Nanobody design against an ABC transporter ATP-binding protein

The target was the ATP-binding protein of an ABC transporter from Eubacteriales, possibly a single domain of it. Its site combined a hydrophobic patch between helices with a rim of charged side chains and loops.

Target sequence: MIELEKIEKIYNAGKATETHALKDINLRIEEGDMVAITGPSGSGKSTLLHIIAGIDSPSSGEYRFCGKLVSDMSDKERCRIRNQKIGMIMQDFGLLGNDTVLRNVCLPEVIGGRYNRKFENKAKEILSAVGLSGLEQKKTNQLSGGQRQRVAIARALAMDAKIIIADEPTGALDSENTDSLMDLLLELNRQGITIIIVSHDPKVAMRCPIRYRIEDGRIE

Starting nanobody (VHH): QVQLVESGGGSVQAGGSLRLSCAASGNTRSIRAMGWFRQGPGKEREGVASIWTIFGNTYYTDSVKGRFTISQDNAKNTIYLQMNSLKPEDTAMYFCAGSSSFPYDPLDEDEYDYWGRGTQVTVSS

This is the structural model for those sequences.
């Protein structure tokens, strides 16, 4: 599914602020994998995740998504990866706090011009399945952190995302809500969804069967 | 690619029961929904029952509610249709279908990507 070969990432090349964020990254993630990426702050974890998500481009090396070289893709193909194939779950939730739960889940289809009443019903069924039944009309700023992460997951599922990528998804959660969210992610993985988690927390990482550690821009 | 193989069809008297099975093989991790469709003599194919394989949500056409039950065994990548209180109107070729997406309309055949060859169910008066 995801293949990185000799990936390098350099910020501010040739300037005094130059940073070599990723160095010779070689990584393979298959369909149905449950992967944790760990390492200290500044190690390159988020940089790597952003390249996989299609938010950022490598400076050199090859990235293949489902067998196709990402550098050969059109702008539309890359946009579909970012916005439809990969669901992003972020520590700050990435939600519109003044909009309802239902509106947040449906937003990608609204922007894409594909929204209709049938999609709203699909979204409601997914919200029920992630434990948010009855909350569809609440504004997301009225929800707990754990509930907001579940809205972000529902949004990804409603778009039929193949991969859920989570950047410190439990960073703002207490222990009980952390366990609950990880249980949901593991269940989704058991049912065939590919999950990639960036985390500092060893207890979160240990729940993932596949673990990579990044230090100083290199996979150990 | 996904392949679907139905079994369990046959003939039964009105009021009887049958259980259909549909086994999926190939890239089964891509499946989000599976379902049963039927085509009676001289009729268009219609949705009967479907299930979201991840969450287990089930959907039924009105004429079979209370009589038919769809279920799944994820360890075997198999769905079942338990058909009770069968009527002559249930006589049809029954097709298994699968989708790589959560269907917007789970009984709409256009939402399904993969199809089996079908199994005949005949209900006598």
């Amino acid at each position: 599914m995801i293949e990185l070969e000799k990936i390098e990432k350099i910020y501010n090349a040739g300037k005094a602020t130059e940073t070599h964020a990723l160095k010779d990254i070689n990584l393979r993630i298959e369909e149905g994998d449950m992967v944790a990426i760990t390492g200290p702050s500044g190690s390159g974890k988020s940089t790597l995740l952003h390249i996989i998500a299609g938010i950022d481009s490598p400076s050199s090396g090859e990235y293949r998504f489902c067998g196709k070289l990402v550098s050969d893709m059109s702008d539309k193909e890359r946009c579909r990866i970012r916005n439809q194939k990969i669901g992003m779950i972020m520590q700050d939730f990435g939600l519109l706090g003044n909009d309802t739960v239902l509106r947040n889940v449906c937003l990608p289809e609204v922007i894409g011009g594909r929204y209709n009443r049938k999609f709203e019903n699909k979204a409601k069924e997914i919200l029920s399945a992630v434990g948010l039944s009855g909350l569809e009309q609440k504004k997301t700023n009225q929800l707990s952190g754990g509930q907001r992460q579940r809205v972000a997951i529902a949004r990804a599922l409603a778009m039929d995302a193949k991969i859920i990528i989570a950047d410190e998804p439990t960073g703002a959660l207490d222990s009980e809500n952390t366990d609950s969210l990880m249980d949901l992610l593991l269940e989704l993985n058991r049912q065939g969804i590919t999950i990639i988690i960036v985390s500092h927390d060893p207890k979160v990482a240990m729940r993932c069967p596949i673990r990579y550690r990044i230090e100083d821009g290199r996979i150990e | 690619q996904v392949q679907l193989v139905e079994s369990g069809g046959g003939s039964v008297q009105a009021g009887g029961s049958l259980r259909l099975s549909c086994a999926a093989s190939g890239n089964t991790r891509s499946i989000r929904a599976m379902g049963w469709f039927r085509q009676g003599p001289g009729k268009e194919r219609e949705g009967v029952a479907s299930i979201w394989t991840i969450f287990g949500n089930t959907y039924y056409t009105d004429s079979v509610k209370g009589r038919f039950t769809i279920s799944q065994d994820n360890a075997k990548n198999t769905i079942y249709l338990q058909m009770n209180s069968l009527k002559p109107e249930d006589t049809a070729m029954y097709f298994c279908a699968g989708s790589s997406s959560f269907p917007y309309d789970p009984l709409d055949e256009d939402e399904y990507d993969y199809w089996g060859r079908g199994t005949q169910v005949t209900v006598s008066s």

All structures and binding changes here were computed predictions, not laboratory observations. Numbering runs sequentially along each chain and follows no antibody scheme.

Initially, the binder's CDR2 placed W52 against target K122, E125 and I126, I54 against target Q191 and I193, and F55 on the target's hydrophobic A129, L157 and L188. CDR3 met target K118, F119, K122 and D160. The starting nanobody served as the working design until a better predicted binder replaced it.

1. I54->F/D105->F sharply decreased predicted affinity. Binder I54 had supplemented its packing with a backbone hydrogen bond to target Q191, while D105 in CDR3 had formed a salt bridge with target K118. No reliable bound arrangement emerged. Crowding at 54 or the lost charge at 105 could have been responsible.

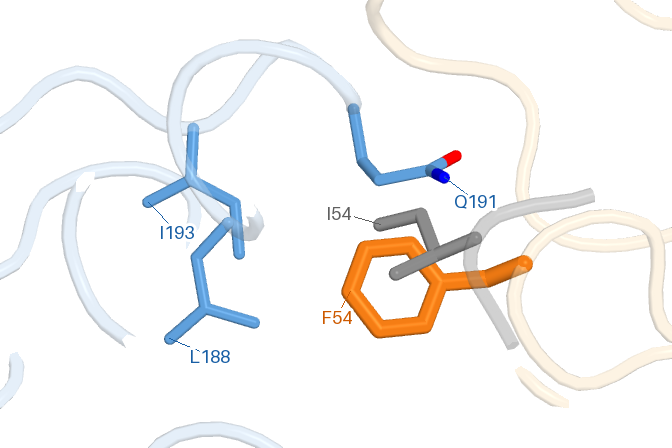
Binder I54->F is shown with the old side chain gray, the new one orange, and target L188, Q191 and I193 blue. These views use one predicted model apiece and draw its polar contacts as dashes; the text goes by what most predictions agree on, which may be fewer bonds.

2. R29->H left predicted affinity about the same. This CDR1 residue shifted its packing from target G32 to E31, and binder R32 gained a hydrogen bond to the backbone of target A161. The position seemed to tolerate either polar side chain, and the replacement was not kept.

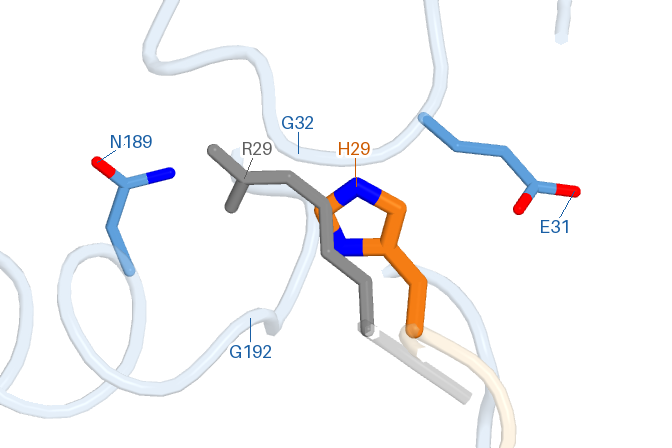
Binder R29->H appears beside target E31, G32, N189 and G192.

3. T53->S made no appreciable difference to predicted binding. Both side chains only grazed target Q191, suggesting that threonine's methyl group mattered little at this CDR2 position. Binder S101 gained packing against target D160, but the working design stayed unchanged.

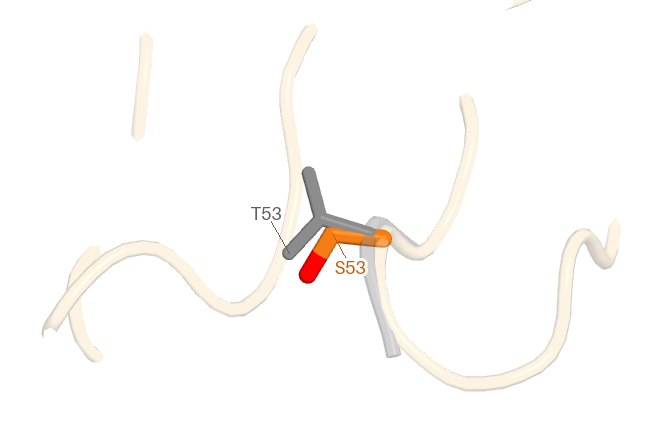
Binder T53->S is shown with no target residue near enough to draw.

4. R32->K/Y59->F gave a much poorer predicted binder. R32 in CDR1 had only brushed target A161 and I193, as Y59 in CDR2 had brushed target E125, yet the new design could not be placed with confidence. Such light contacts did not explain so large a loss.

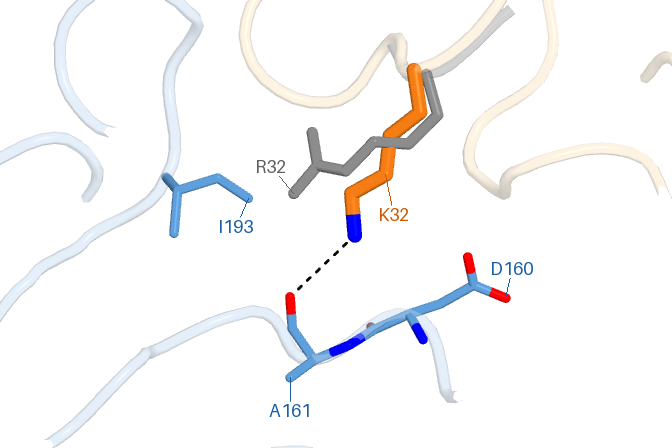
Binder R32->K is drawn with target D160, A161 and I193.

5. F55->Y/S101->R was predicted to diminish binding greatly. Binder F55 had occupied the hydrophobic patch, while S101 in CDR3 had scarcely reached target D160. The new interface was uncertain, but burying a hydroxyl among nonpolar residues may have been costly, as may bringing a bulky positive charge near target K162.

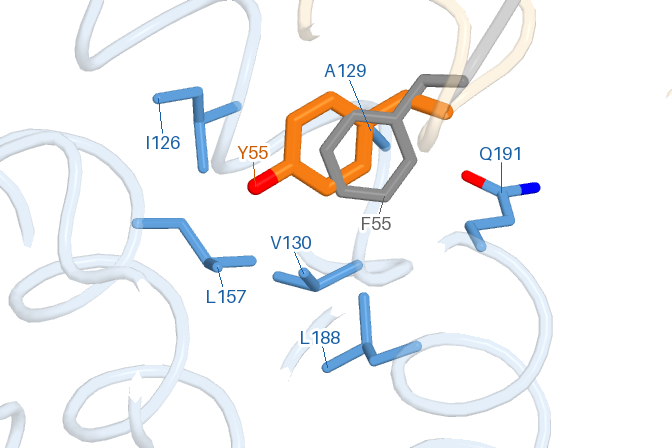
Binder F55->Y appears among target I126, A129, V130, L157, L188 and Q191.

6. With I54->Y/D105->Y, predicted affinity decreased steeply. No dependable pose showed what became of the contacts with target Q191, I193 and K118. As in design 1, aromatic rings replaced both a compact branched residue and a salt-bridging acid, so their effects remained inseparable.

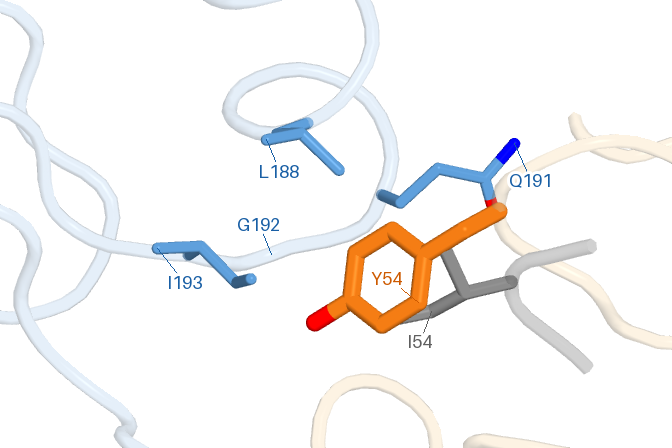
Binder I54->Y is shown near target L188, Q191, G192 and I193.

7. F55->I/D105->E produced a poorer predicted binder. Hydrophobicity at 55 and negative charge at 105 were preserved, but the complex could not be modelled reliably. Isoleucine may have covered target A129, L157 and L188 less fully than the ring, or the longer acid may have suited target K118 less well.

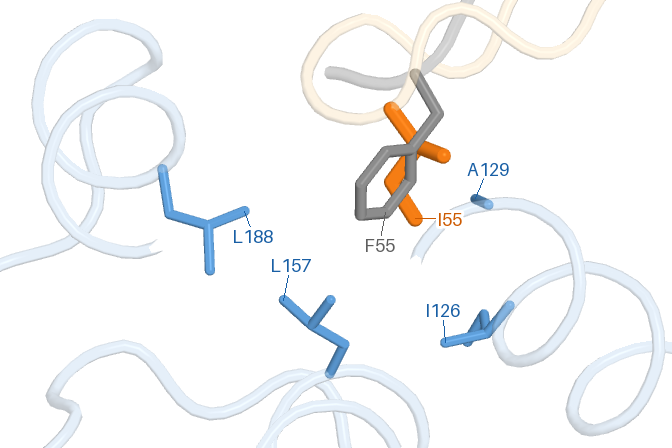
Target I126, A129, L157 and L188 are drawn around binder F55->I.

8. W52->Y/D105->Y was predicted to diminish binding severely. The broad ring of binder W52 had lain across target K122, E125 and I126, and binder D105 had paired with target K118. A smaller ring and a missing salt bridge were both plausible causes, although the new contacts remained unresolved.

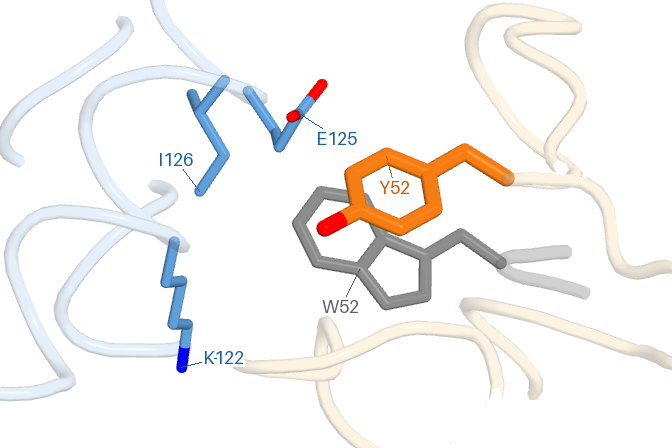
Binder W52->Y appears alongside target K122, E125 and I126.

9. S101->D/Y104->T increased predicted affinity. In CDR3, where serine had hardly touched target D160, D101 packed against it and formed a salt bridge with target K162. Binder T104 retained tyrosine's packing on target K118 and F119 but lost that on K122. The salt bridge may have outweighed repulsion from the like-charged D160, though neither replacement was tested alone. Both entered the working design.

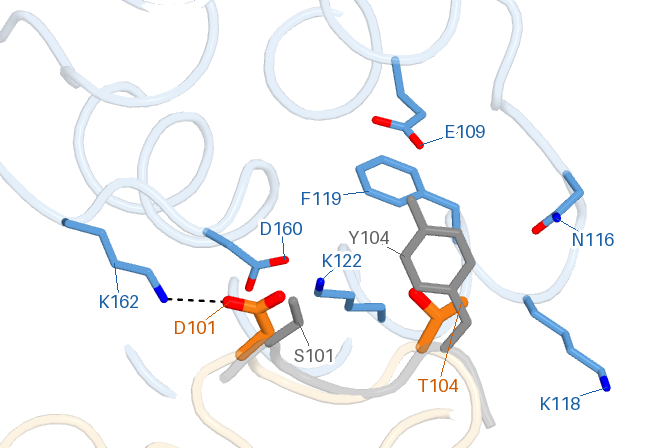
Binder S101->D/Y104->T is shown with target residues including K118, F119, K122, D160 and K162.

10. Predicted affinity decreased with R29->K/R32->H. Binder position 29 stayed in faint contact with target G32 and G192 but no longer brushed N189. Binder R32 had sat near the similarly charged target K162, whereas H32 only skimmed target K162 and I193. Easing that repulsion might have been expected to help, so the contacts offered no clear explanation. Neither replacement was kept.

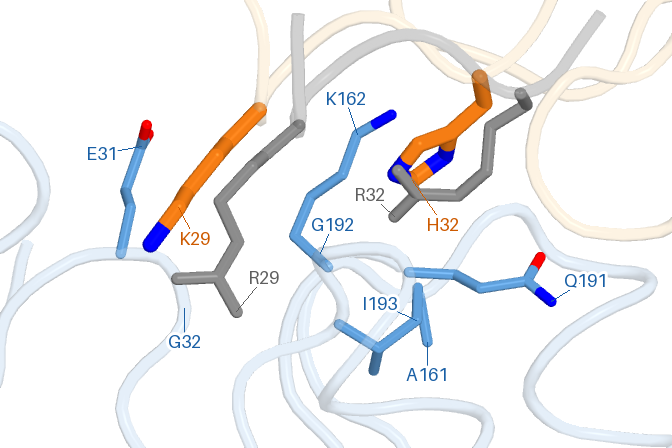
Binder R29->K/R32->H is drawn near target E31, G32, A161, K162, G192 and I193.

11. S100->T/L107->F was predicted to boost binding. In CDR3, S100 had made a backbone hydrogen bond to target K162, which T100 touched only lightly, and neither residue at 107 contacted the target consistently. Elsewhere, binder N27 gained a hydrogen bond to target E31, and binder R32 to the backbone of target A161. The benefit may therefore have been indirect, through loop positioning. The pair was carried forward.

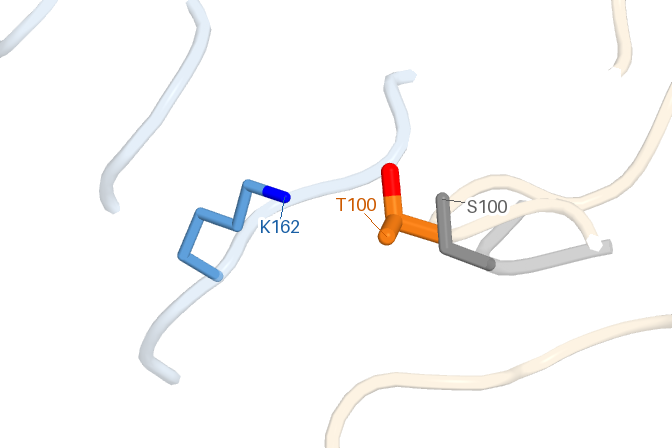
Binder S100->T appears next to target K162.

12. I54->N/F55->G made a far poorer predicted binder than the working design. The original CDR2 pair had covered target Q191, I193, A129, L157 and L188, and no trustworthy pose was found without it. A polar amide and a residue with no side chain probably left much of that surface uncovered.

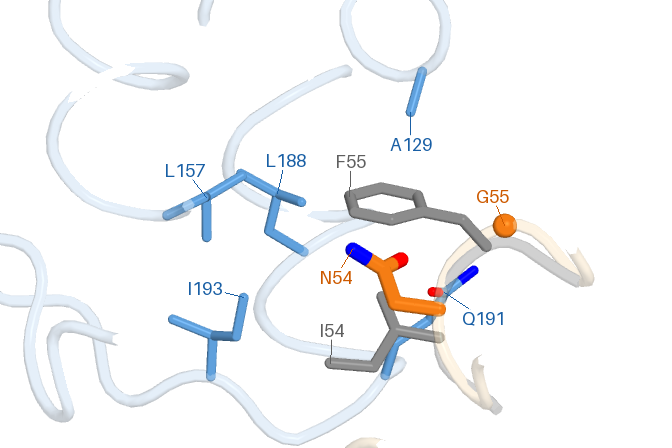
Binder I54->N/F55->G is overlaid on the earlier design's pose, with target A129, L157, L188, Q191 and I193.

13. F102->M yielded a better predicted binder. This CDR3 position kept its backbone hydrogen bonds to target K122 and D160 and its packing on target L157, and now also reached target I126. Binder framework residue K76 gained a hydrogen bond to target Q191. Flexible methionine probably fitted this nonpolar surface more closely than a rigid ring, and it joined the working design.

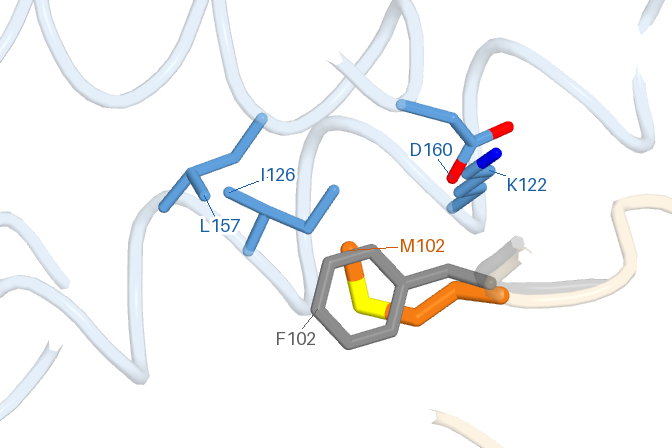
Binder F102->M is shown among target K122, I126, L157 and D160.

14. F55->H greatly decreased predicted affinity. Binder F55 had rested on target A129, L157 and L188, whereas the histidine design had no convincing bound arrangement and was dropped. This lone replacement isolated the importance of position 55, where a smaller, polar ring presumably matched the hydrophobic patch poorly.

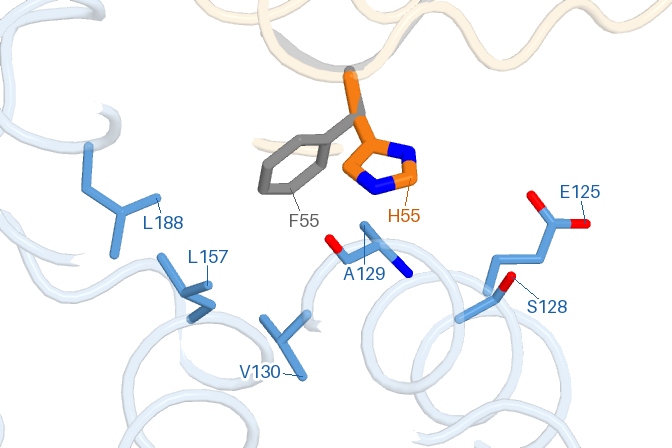
Binder F55->H is superimposed on the earlier design's pose, near target E125, S128, A129, V130, L157 and L188.

The best design overall was design 13, which carried S100->T/S101->D/F102->M/Y104->T/L107->F. It was a far better predicted binder than the start, and its interface was modelled with moderate confidence.

Final sequence: QVQLVESGGGSVQAGGSLRLSCAASGNTRSIRAMGWFRQGPGKEREGVASIWTIFGNTYYTDSVKGRFTISQDNAKNTIYLQMNSLKPEDTAMYFCAGSTDMPTDPFDEDEYDYWGRGTQVTVSS

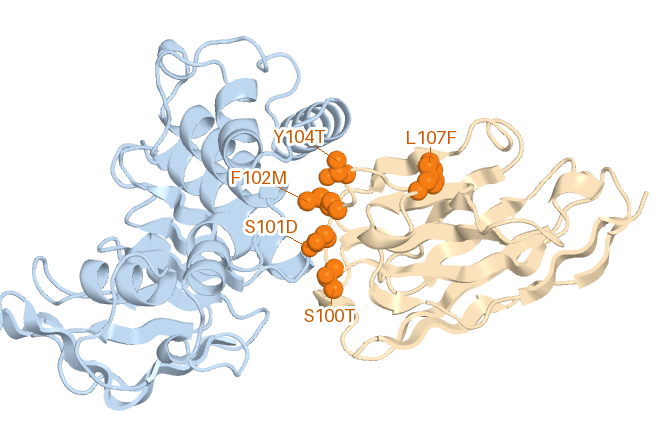
The whole final complex shows the target in pale blue and the binder in pale orange, with side chains that differ from the start as orange spheres.

The predictions favored a hydrophobic CDR2 core of W52, I54 and F55, with binder N57 and Y59 hydrogen-bonding to target E125. The evidence was clearest for phenylalanine at 55, against target A129, L157 and L188. Every design that replaced it lost predicted affinity, though only histidine was tested alone.

In CDR3, they favored flexible, nonpolar M102 against target I126 and L157, flanked by acids at binder 101 and 105 that paired with target K162 and K118, respectively. Threonine sufficed at 104. Binder T100, whose backbone bonded to target K162 in the final model, was supported only together with F107. Binder N27, R32 and K76 added peripheral hydrogen bonds, while the single replacements at 29 and 53 offered little.

The predictions argued most directly against polarity at binder 55. On the weaker evidence of paired replacements, they also disfavored removing the ring at 55, placing aromatics at 54 or 105, shrinking W52, and replacing R32 or Y59.